# Design review: a minibinder for an Actinomycetes ester cyclase

The site on this ester cyclase poses a mixed chemical problem. A binder must cover aromatic and aliphatic side chains, satisfy the backbone of an exposed strand, and accommodate the charged residues around them.

Target sequence: MGDPGGPKHGIPAALEFYRQLCKDFRAEKEERTHTYYSEDAVTIENAMTGTVPNSFMGLPGNGRRISFRILHVFEFRDGRISRENVWLDGASIVAQLTAPAQAG

Starting binder, 79 residues: GMVFDYEPDLDPGAVGGDSPLMKKFRKKMKKAKSQKEKAKVVREMEKEYEKNKKKMSEEEQFVNKLLIYVYYDKYIYRQ

A model of the two together, with the target as the first chain:
Amino acid sequence: MGDPGGPKHGIPAALEFYRQLCKDFRAEKEERTHTYYSEDAVTIENAMTGTVPNSFMGLPGNGRRISFRILHVFEFRDGRISRENVWLDGASIVAQLTAPAQAG
Amino acid sequence: GMVFDYEPDLDPGAVGGDSPLMKKFRKKMKKAKSQKEKAKVVREMEKEYEKNKKKMSEEEQFVNKLLIYVYYDKYIYRQ
Repeated sequence: MGDPGGPKHGIPAALEFYRQLCKDFRAEKEERTHTYYSEDAVTIENAMTGTVPNSFMGLPGNGRRISFRILHVFEFRDGRISRENVWLDGASIVAQLTAPAQAG
Repeated sequence: GMVFDYEPDLDPGAVGGDSPLMKKFRKKMKKAKSQKEKAKVVREMEKEYEKNKKKMSEEEQFVNKLLIYVYYDKYIYRQ
């Protein structure tokens, strides 16, 4: 049995999360790779490519270019987006940021 | 993942609630009867957002961009 209420964050928390994400990860390419529709939700998968100038997830980036997927589940109620659950592919991000550096 | 609750219906004054622009386009979307009509509303919504975004708070801009992004996937890219 999971946490049915889970951590919930309002619009200010969402804005802060995306502000921090944009500071940590400088997007160069965003590709909408998959979209899945439910009655009252849509799931969107994006492939992101960009650089990590300083740090991301507590790991130094040193300007390294990485690619990872981000998954959004948006729920709707009465024509509004009522909830978002977002996942970043953290294992891939960690693997890329901790891999030995390669010349170009 | 990271969960964000965007339902401000118990706080009618909260930012990200039902702004006049969002109310206008939600009503237009309900009245649109075909995918083609809905796509026209989404394109109009985007144009109005771009025209007015400098007058919006960061939170209003965020909610509007998010809704436009999702509607583009639903009604335009899917076509």

All structures and changes in binding described here are computed, and none has been confirmed by measurement. Each mutant is made from, and compared with, the working design, meaning the best binder so far.

## 1. V3T+V70I

Once V3T+V70I is introduced, the binder is predicted to hold the target more loosely. Binder Val3, on the N-terminal strand, rests on target Arg83 and Asn85, while Val70, on binder helix 3, meets target Val42, Phe74 and Phe76. The mutant cannot be placed reliably, so its contacts offer no explanation.

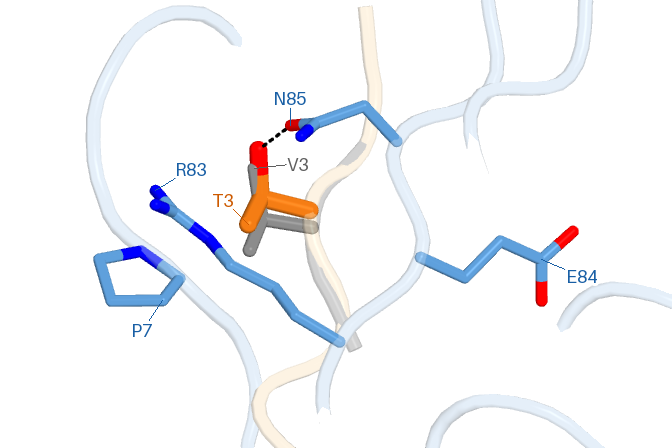
V3T near target Pro7, Arg83, Glu84 and Asn85, with the old side chain gray, the new one orange and target residues blue. These views use one predicted model apiece and draw its polar contacts as dashes; a bond that most other predictions lack is treated as absent in the text.

## 2. E7D

The E7D mutant will presumably bind on par with the working design. The shorter loop side chain gives up its salt bridge to target Arg77, but binder Asp9 takes over that pairing, which may compensate. The starting binder stays.

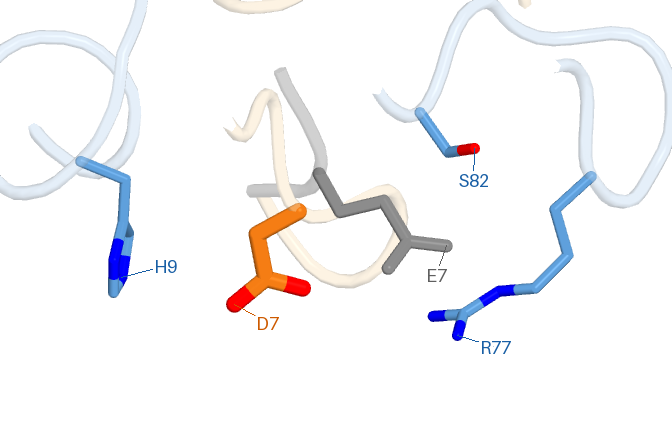
E7D near target His9, Arg77 and Ser82.

## 3. V70I

The predicted effect of V70I alone is a reduction in binding, again without a dependable model of the complex. Isoleucine adds just one carbon, so room against target Val42, Phe74 and Phe76 may be limited.

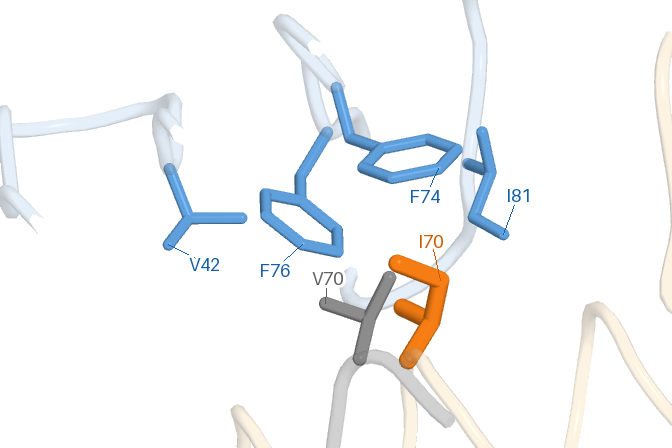
V70I near target Val42, Phe74, Phe76 and Ile81.

## 4. R26D

With R26D, the modelled complex seems far more tightly bound. Arg26, on binder helix 1, puts a positive charge beside target Arg80, and aspartate turns that likely repulsion into a salt bridge. The binder also shifts, bringing its Met29 and Lys30 against target Arg80, while its Asp18 loses a bridge to that residue. This mutant becomes the working design.

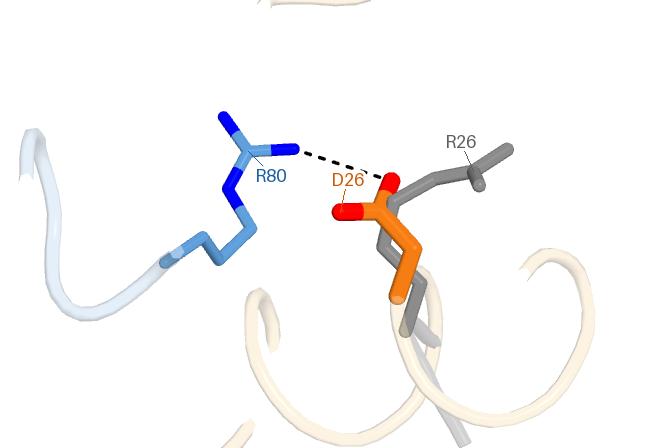
R26D beside target Arg80, with the old binder overlaid on the new pose.

## 5. E59K+E60D+Y77F+R78V

The binder carrying E59K+E60D+Y77F+R78V is predicted to fall far short of the working design. On binder helix 3, the charge reversal at 59 removes a salt bridge to target Arg19, and Val78 loses the arginine's contacts with target Tyr37 and the Ser38 backbone. Binder positions 60 and 77 have little contact to lose, but no replacement is isolated.

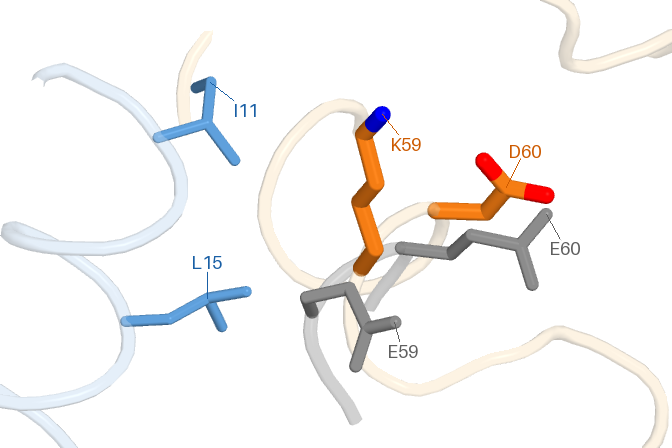
E59K+E60D near target Ile11 and Leu15, with the old binder overlaid on the new pose.

## 6. L10F

If the binder undergoes L10F, the complex is expected to form much less readily. Binder Leu10, in a loop, has no lasting target contact, and phenylalanine only grazes target Asp3. The binder's strand loses contacts with target Pro7 and Lys8, suggesting that the larger ring disturbs the neighbouring backbone.

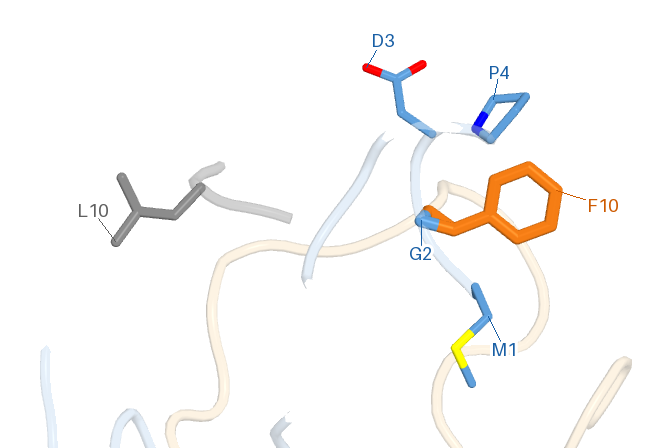
L10F near target Met1 to Pro4, with the old binder overlaid on the new pose.

## 7. D9A

Once D9A is made, predicted binding is far looser. Binder Asp9 only brushes target Arg80, whereas alanine settles against target Arg80 and Ser82. Although the loop gains contacts, binder Asp26 loses its bridge to target Arg80, which may outweigh them.

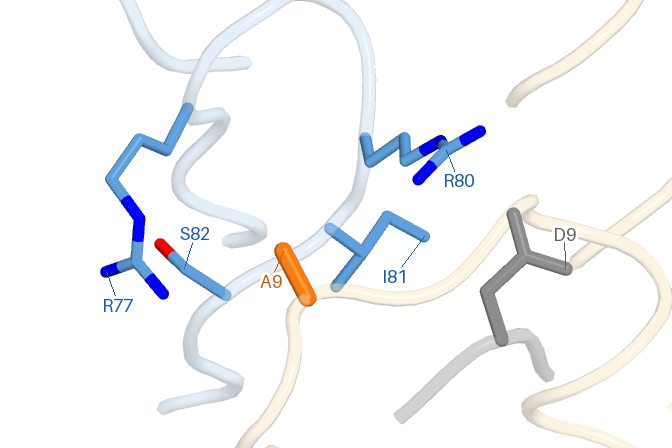
D9A near target Arg77, Arg80, Ile81 and Ser82, with the old binder overlaid on the new pose.

## 8. E7D+K38R

The E7D+K38R mutant is expected to bind more strongly than the working design. Binder Asp7 keeps the bridge to target Arg77 and adds a backbone hydrogen bond with target Ser82. Arg38, on binder helix 2, lies against target Gly79, which lysine scarcely reaches. E7D was neutral before the binder shifted, but neither replacement is isolated in this background. Both are carried forward.

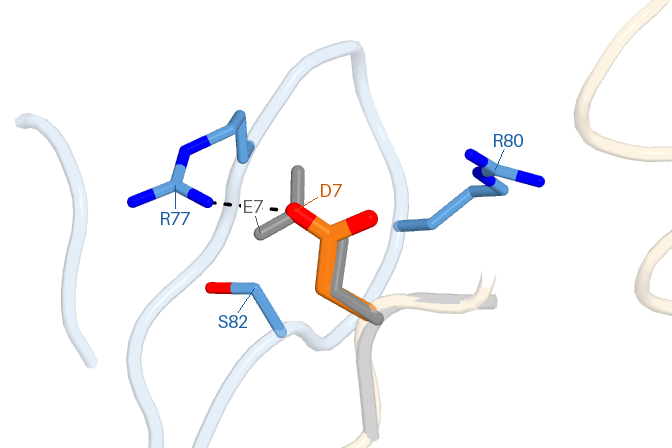
E7D near target Arg77, Arg80 and Ser82.

## 9. L66Q+K74M

The computed effect of L66Q+K74M on binding is neutral. Binder position 66 trades packing on target Tyr18 for a hydrogen bond to target His72. Binder position 74 trades a hydrogen bond to the target Glu39 backbone for broader packing that includes target Val42. These exchanges may cancel, and neither is kept.

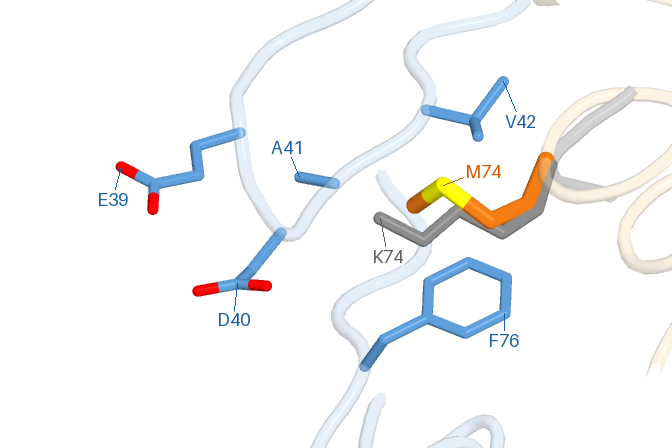
K74M near target Glu39 to Val42 and Phe76.

## 10. M2V

With M2V, the modelled complex seems just as tightly bound. Like methionine, valine touches target Phe17 and pairs with the backbone of target Val86, so this strand position appears not to need a long side chain. The working design keeps Met2.

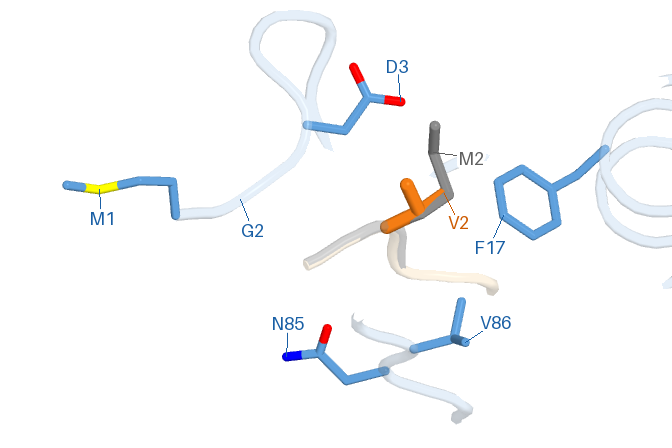
M2V near target Phe17, Asn85 and Val86.

## 11. G1L+K30Q

The binder carrying G1L+K30Q is predicted to underperform the working design by a wide margin. Binder Leu1 gains packing on target Asn85 and Trp87, and binder Gln30 stays against target Arg80 without lysine's positive charge. Both changes look favorable, so the contacts do not explain the loss.

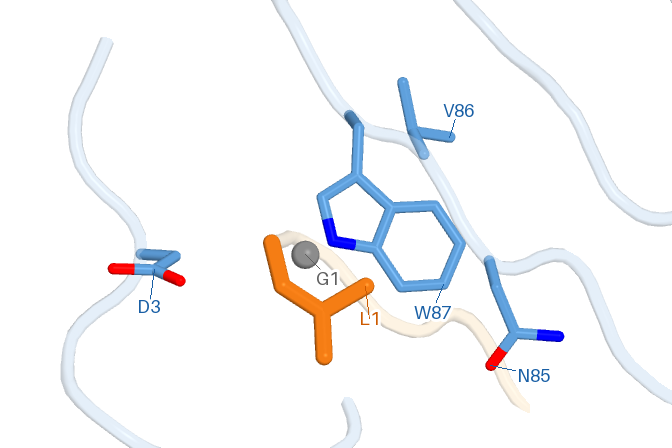
G1L near target Asn85, Val86 and Trp87.

## 12. G1A+D9N+E59L+L67E

If the binder undergoes G1A+D9N+E59L+L67E, the complex is expected to form far less readily. No reliable arrangement emerges. Binder Leu67 covers target Phe74 and Ile81, where burying glutamate would be costly, and D9N removes a charge paired with target Arg80. Either could contribute, as could the changes at the binder's N terminus and beside target Arg19.

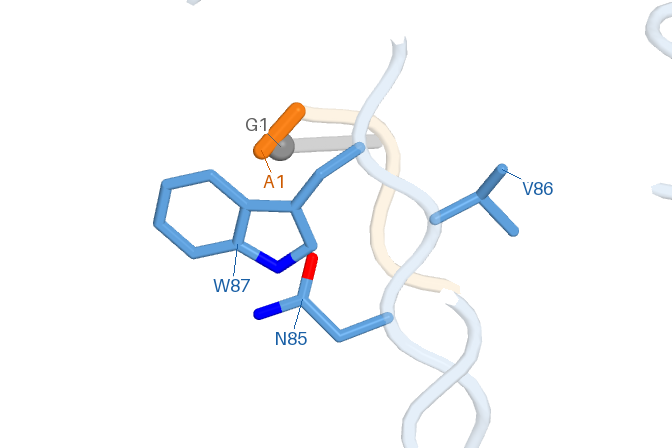
G1A near target Asn85, Val86 and Trp87.

## 13. M2E+D26R+D73N+K74V

Once M2E+D26R+D73N+K74V is introduced, the binder is predicted to bind far more loosely. Its Glu2 preserves the strand contacts and its Val74 meets target Val42, but the binder shifts. Its Arg26 again faces the like charge of target Arg80, and its Asn73 reduces a salt bridge with target Arg32 to a hydrogen bond. Undoing R26D is a plausible cause, though it is not isolated here.

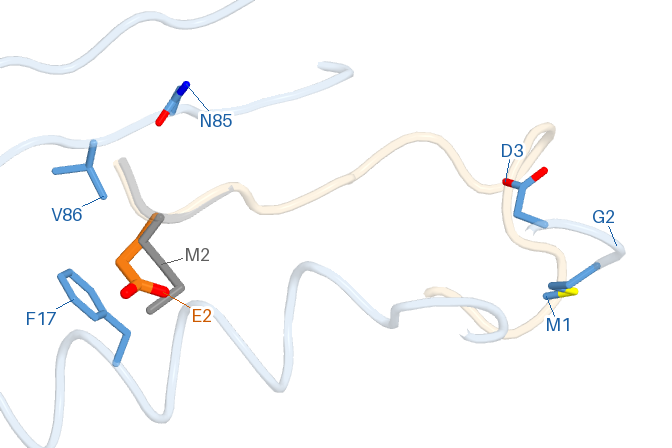
M2E near target Phe17, Asn85 and Val86.

## 14. M2S+R38S+V63L+Y71F

The M2S+R38S+V63L+Y71F mutant is expected to show much weaker binding. Without its hydroxyl, binder residue 71 cannot hydrogen bond to the target Ile81 backbone, and its packing fades too. In the shifted binder, Ser2 keeps the strand pairing, Ser38 leaves target Gly79, and Leu63 moves to target Ile11. The lost hydroxyl may matter, but its share is unknown.

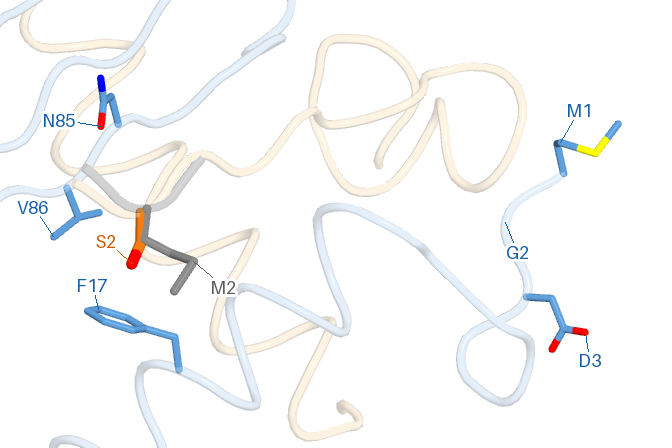
M2S near target Phe17, Asn85 and Val86.

## 15. G13A+R38A

The predicted effect of G13A+R38A is a large reduction in binding. Neither alanine holds a target contact: binder position 38 loses target Gly79, and elsewhere binder Asp9 loses its bridge to target Arg80. Replacing Gly13 might also restrict the binder's loop, so either change could be responsible.

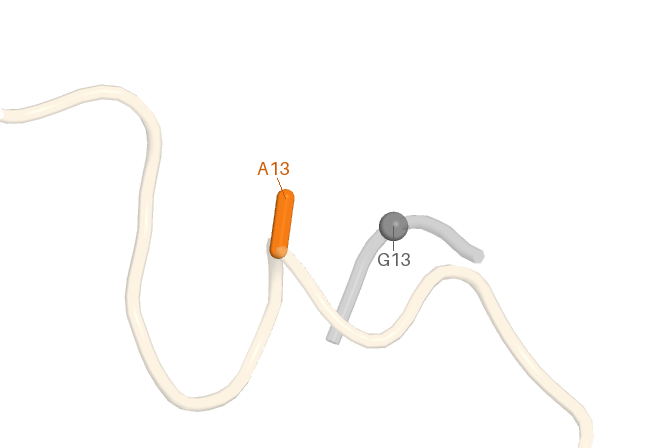
G13A, with the old binder overlaid on the new pose and no target residue close enough to draw.

## 16. Y6F+E60D+K74D+R78L

With Y6F+E60D+K74D+R78L, the modelled complex seems far more loosely bound, and its geometry is uncertain. Binder Tyr6 nestles between the target's helix and strand, and phenylalanine lacks the hydroxyl for its hydrogen bond to target Glu84. Binder Asp74 might also be repelled by target Glu39 and Asp40. Neither effect can be separated from the other replacements, which lie beside target Leu15 and Tyr37.

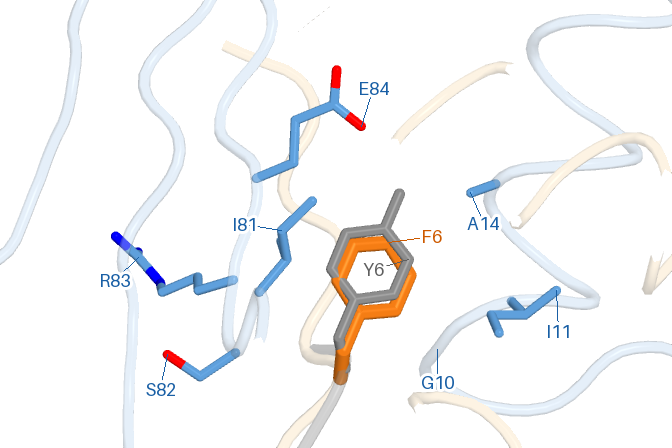
Y6F near target Ile11, Ala14 and Ile81 to Glu84.

## 17. K30Y+Y69D+D73E+K74M

The binder carrying K30Y+Y69D+D73E+K74M is predicted to outperform the working design. Binder Tyr30 lies on target Asp78 and Arg80 without repelling the arginine. Binder Asp69 takes over the bridge to target Arg32, while binder Glu73 hydrogen bonds to target Tyr37. Binder Met74 covers target Asp40, Val42 and Phe76. Better charge matching and packing may both help, and the whole set is carried forward.

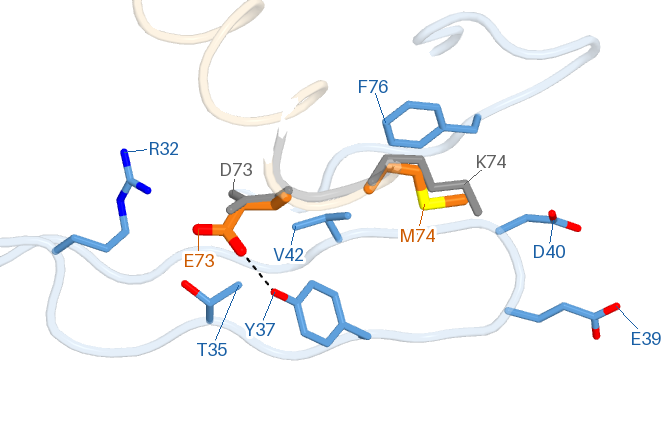
D73E+K74M near target Arg32, Thr35, Tyr37, Val42 and Phe76.

## 18. V70A

If the binder undergoes V70A, the complex is expected to form as readily as before. Alanine keeps contact with target Phe74 but loses target Phe76 and Ile81. Together with V70I in the starting binder, this suggests that the position tolerates shrinking better than growing. The working design keeps Val70.

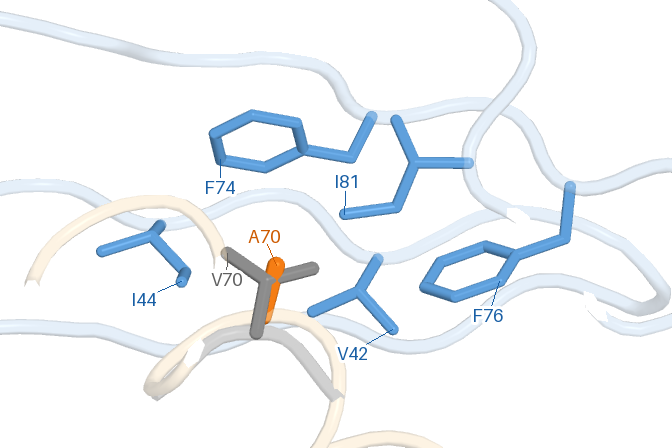
V70A near target Phe74, Phe76 and Ile81.

## 19. D9E+E58D+L67Y+Y71D

Once D9E+E58D+L67Y+Y71D is made, predicted binding is far looser. Binder Asp71 abandons the tyrosine's contacts with target Phe76, Arg80 and Ile81, and the shorter binder Asp58 loses a bridge to target Arg26. Binder Glu9 has no stable partner. Binder Tyr67 adds a hydrogen bond to target Glu84, apparently too little to offset the combined losses.

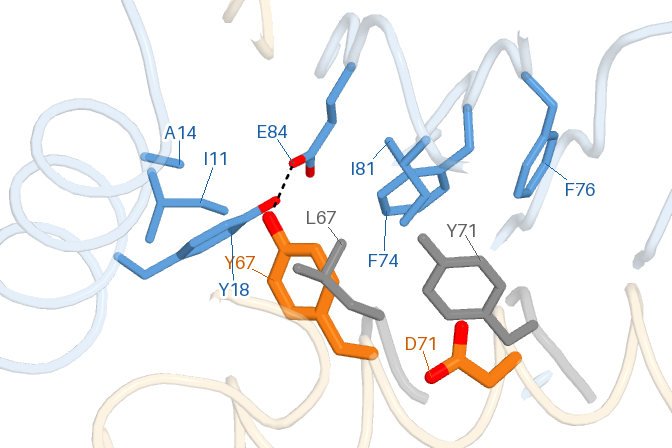
L67Y+Y71D near target Phe74, Phe76, Ile81 and Glu84.

## The resulting design

The best design is mutant 17, which carries E7D+R26D+K30Y+K38R+Y69D+D73E+K74M relative to the start. It is predicted to bind far better than the starting binder, with a confidently modelled interface.

Final sequence: GMVFDYDPDLDPGAVGGDSPLMKKFDKKMYKAKSQKERAKVVREMEKEYEKNKKKMSEEEQFVNKLLIDVYYEMYIYRQ

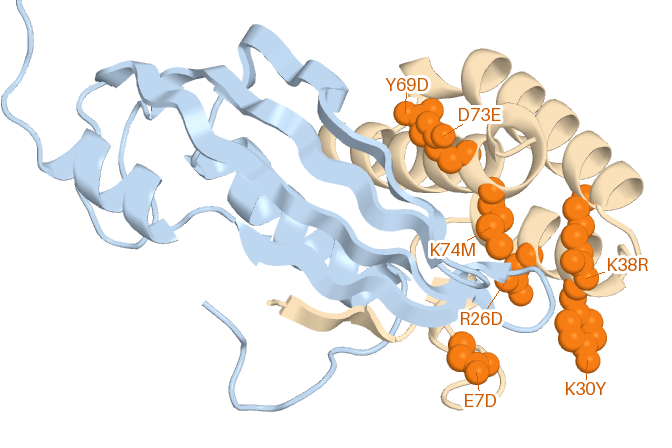
The final complex, with the target pale blue, the binder pale orange and side chains that differ from the start as orange spheres.

## What this target wants

The predictions favor a binder whose N-terminal segment pairs with the backbone of target Ser82, Glu84 and Val86, presenting aromatic side chains at binder positions 4 and 6. On binder helix 3, Leu66, Leu67, Tyr71 and Met74 cover the hydrophobic surface around target Phe74, Phe76 and Ile81, with valine or alanine at binder position 70.

They also favor acidic residues facing the target's arginines. The clearest case is binder Asp26 opposite target Arg80. Binder Asp7, Glu58 and Asp69 likewise meet target Arg77, Arg26 and Arg32, respectively.

Single replacements in the binder argue against arginine at 26, isoleucine at 70, alanine at 9 and phenylalanine at 10, although the last two positions start with little target contact. Less directly, the combined mutants favor keeping the binder's Arg38 and the hydroxyls of its Tyr6 and Tyr71, and keeping charge away from its positions 67 and 71.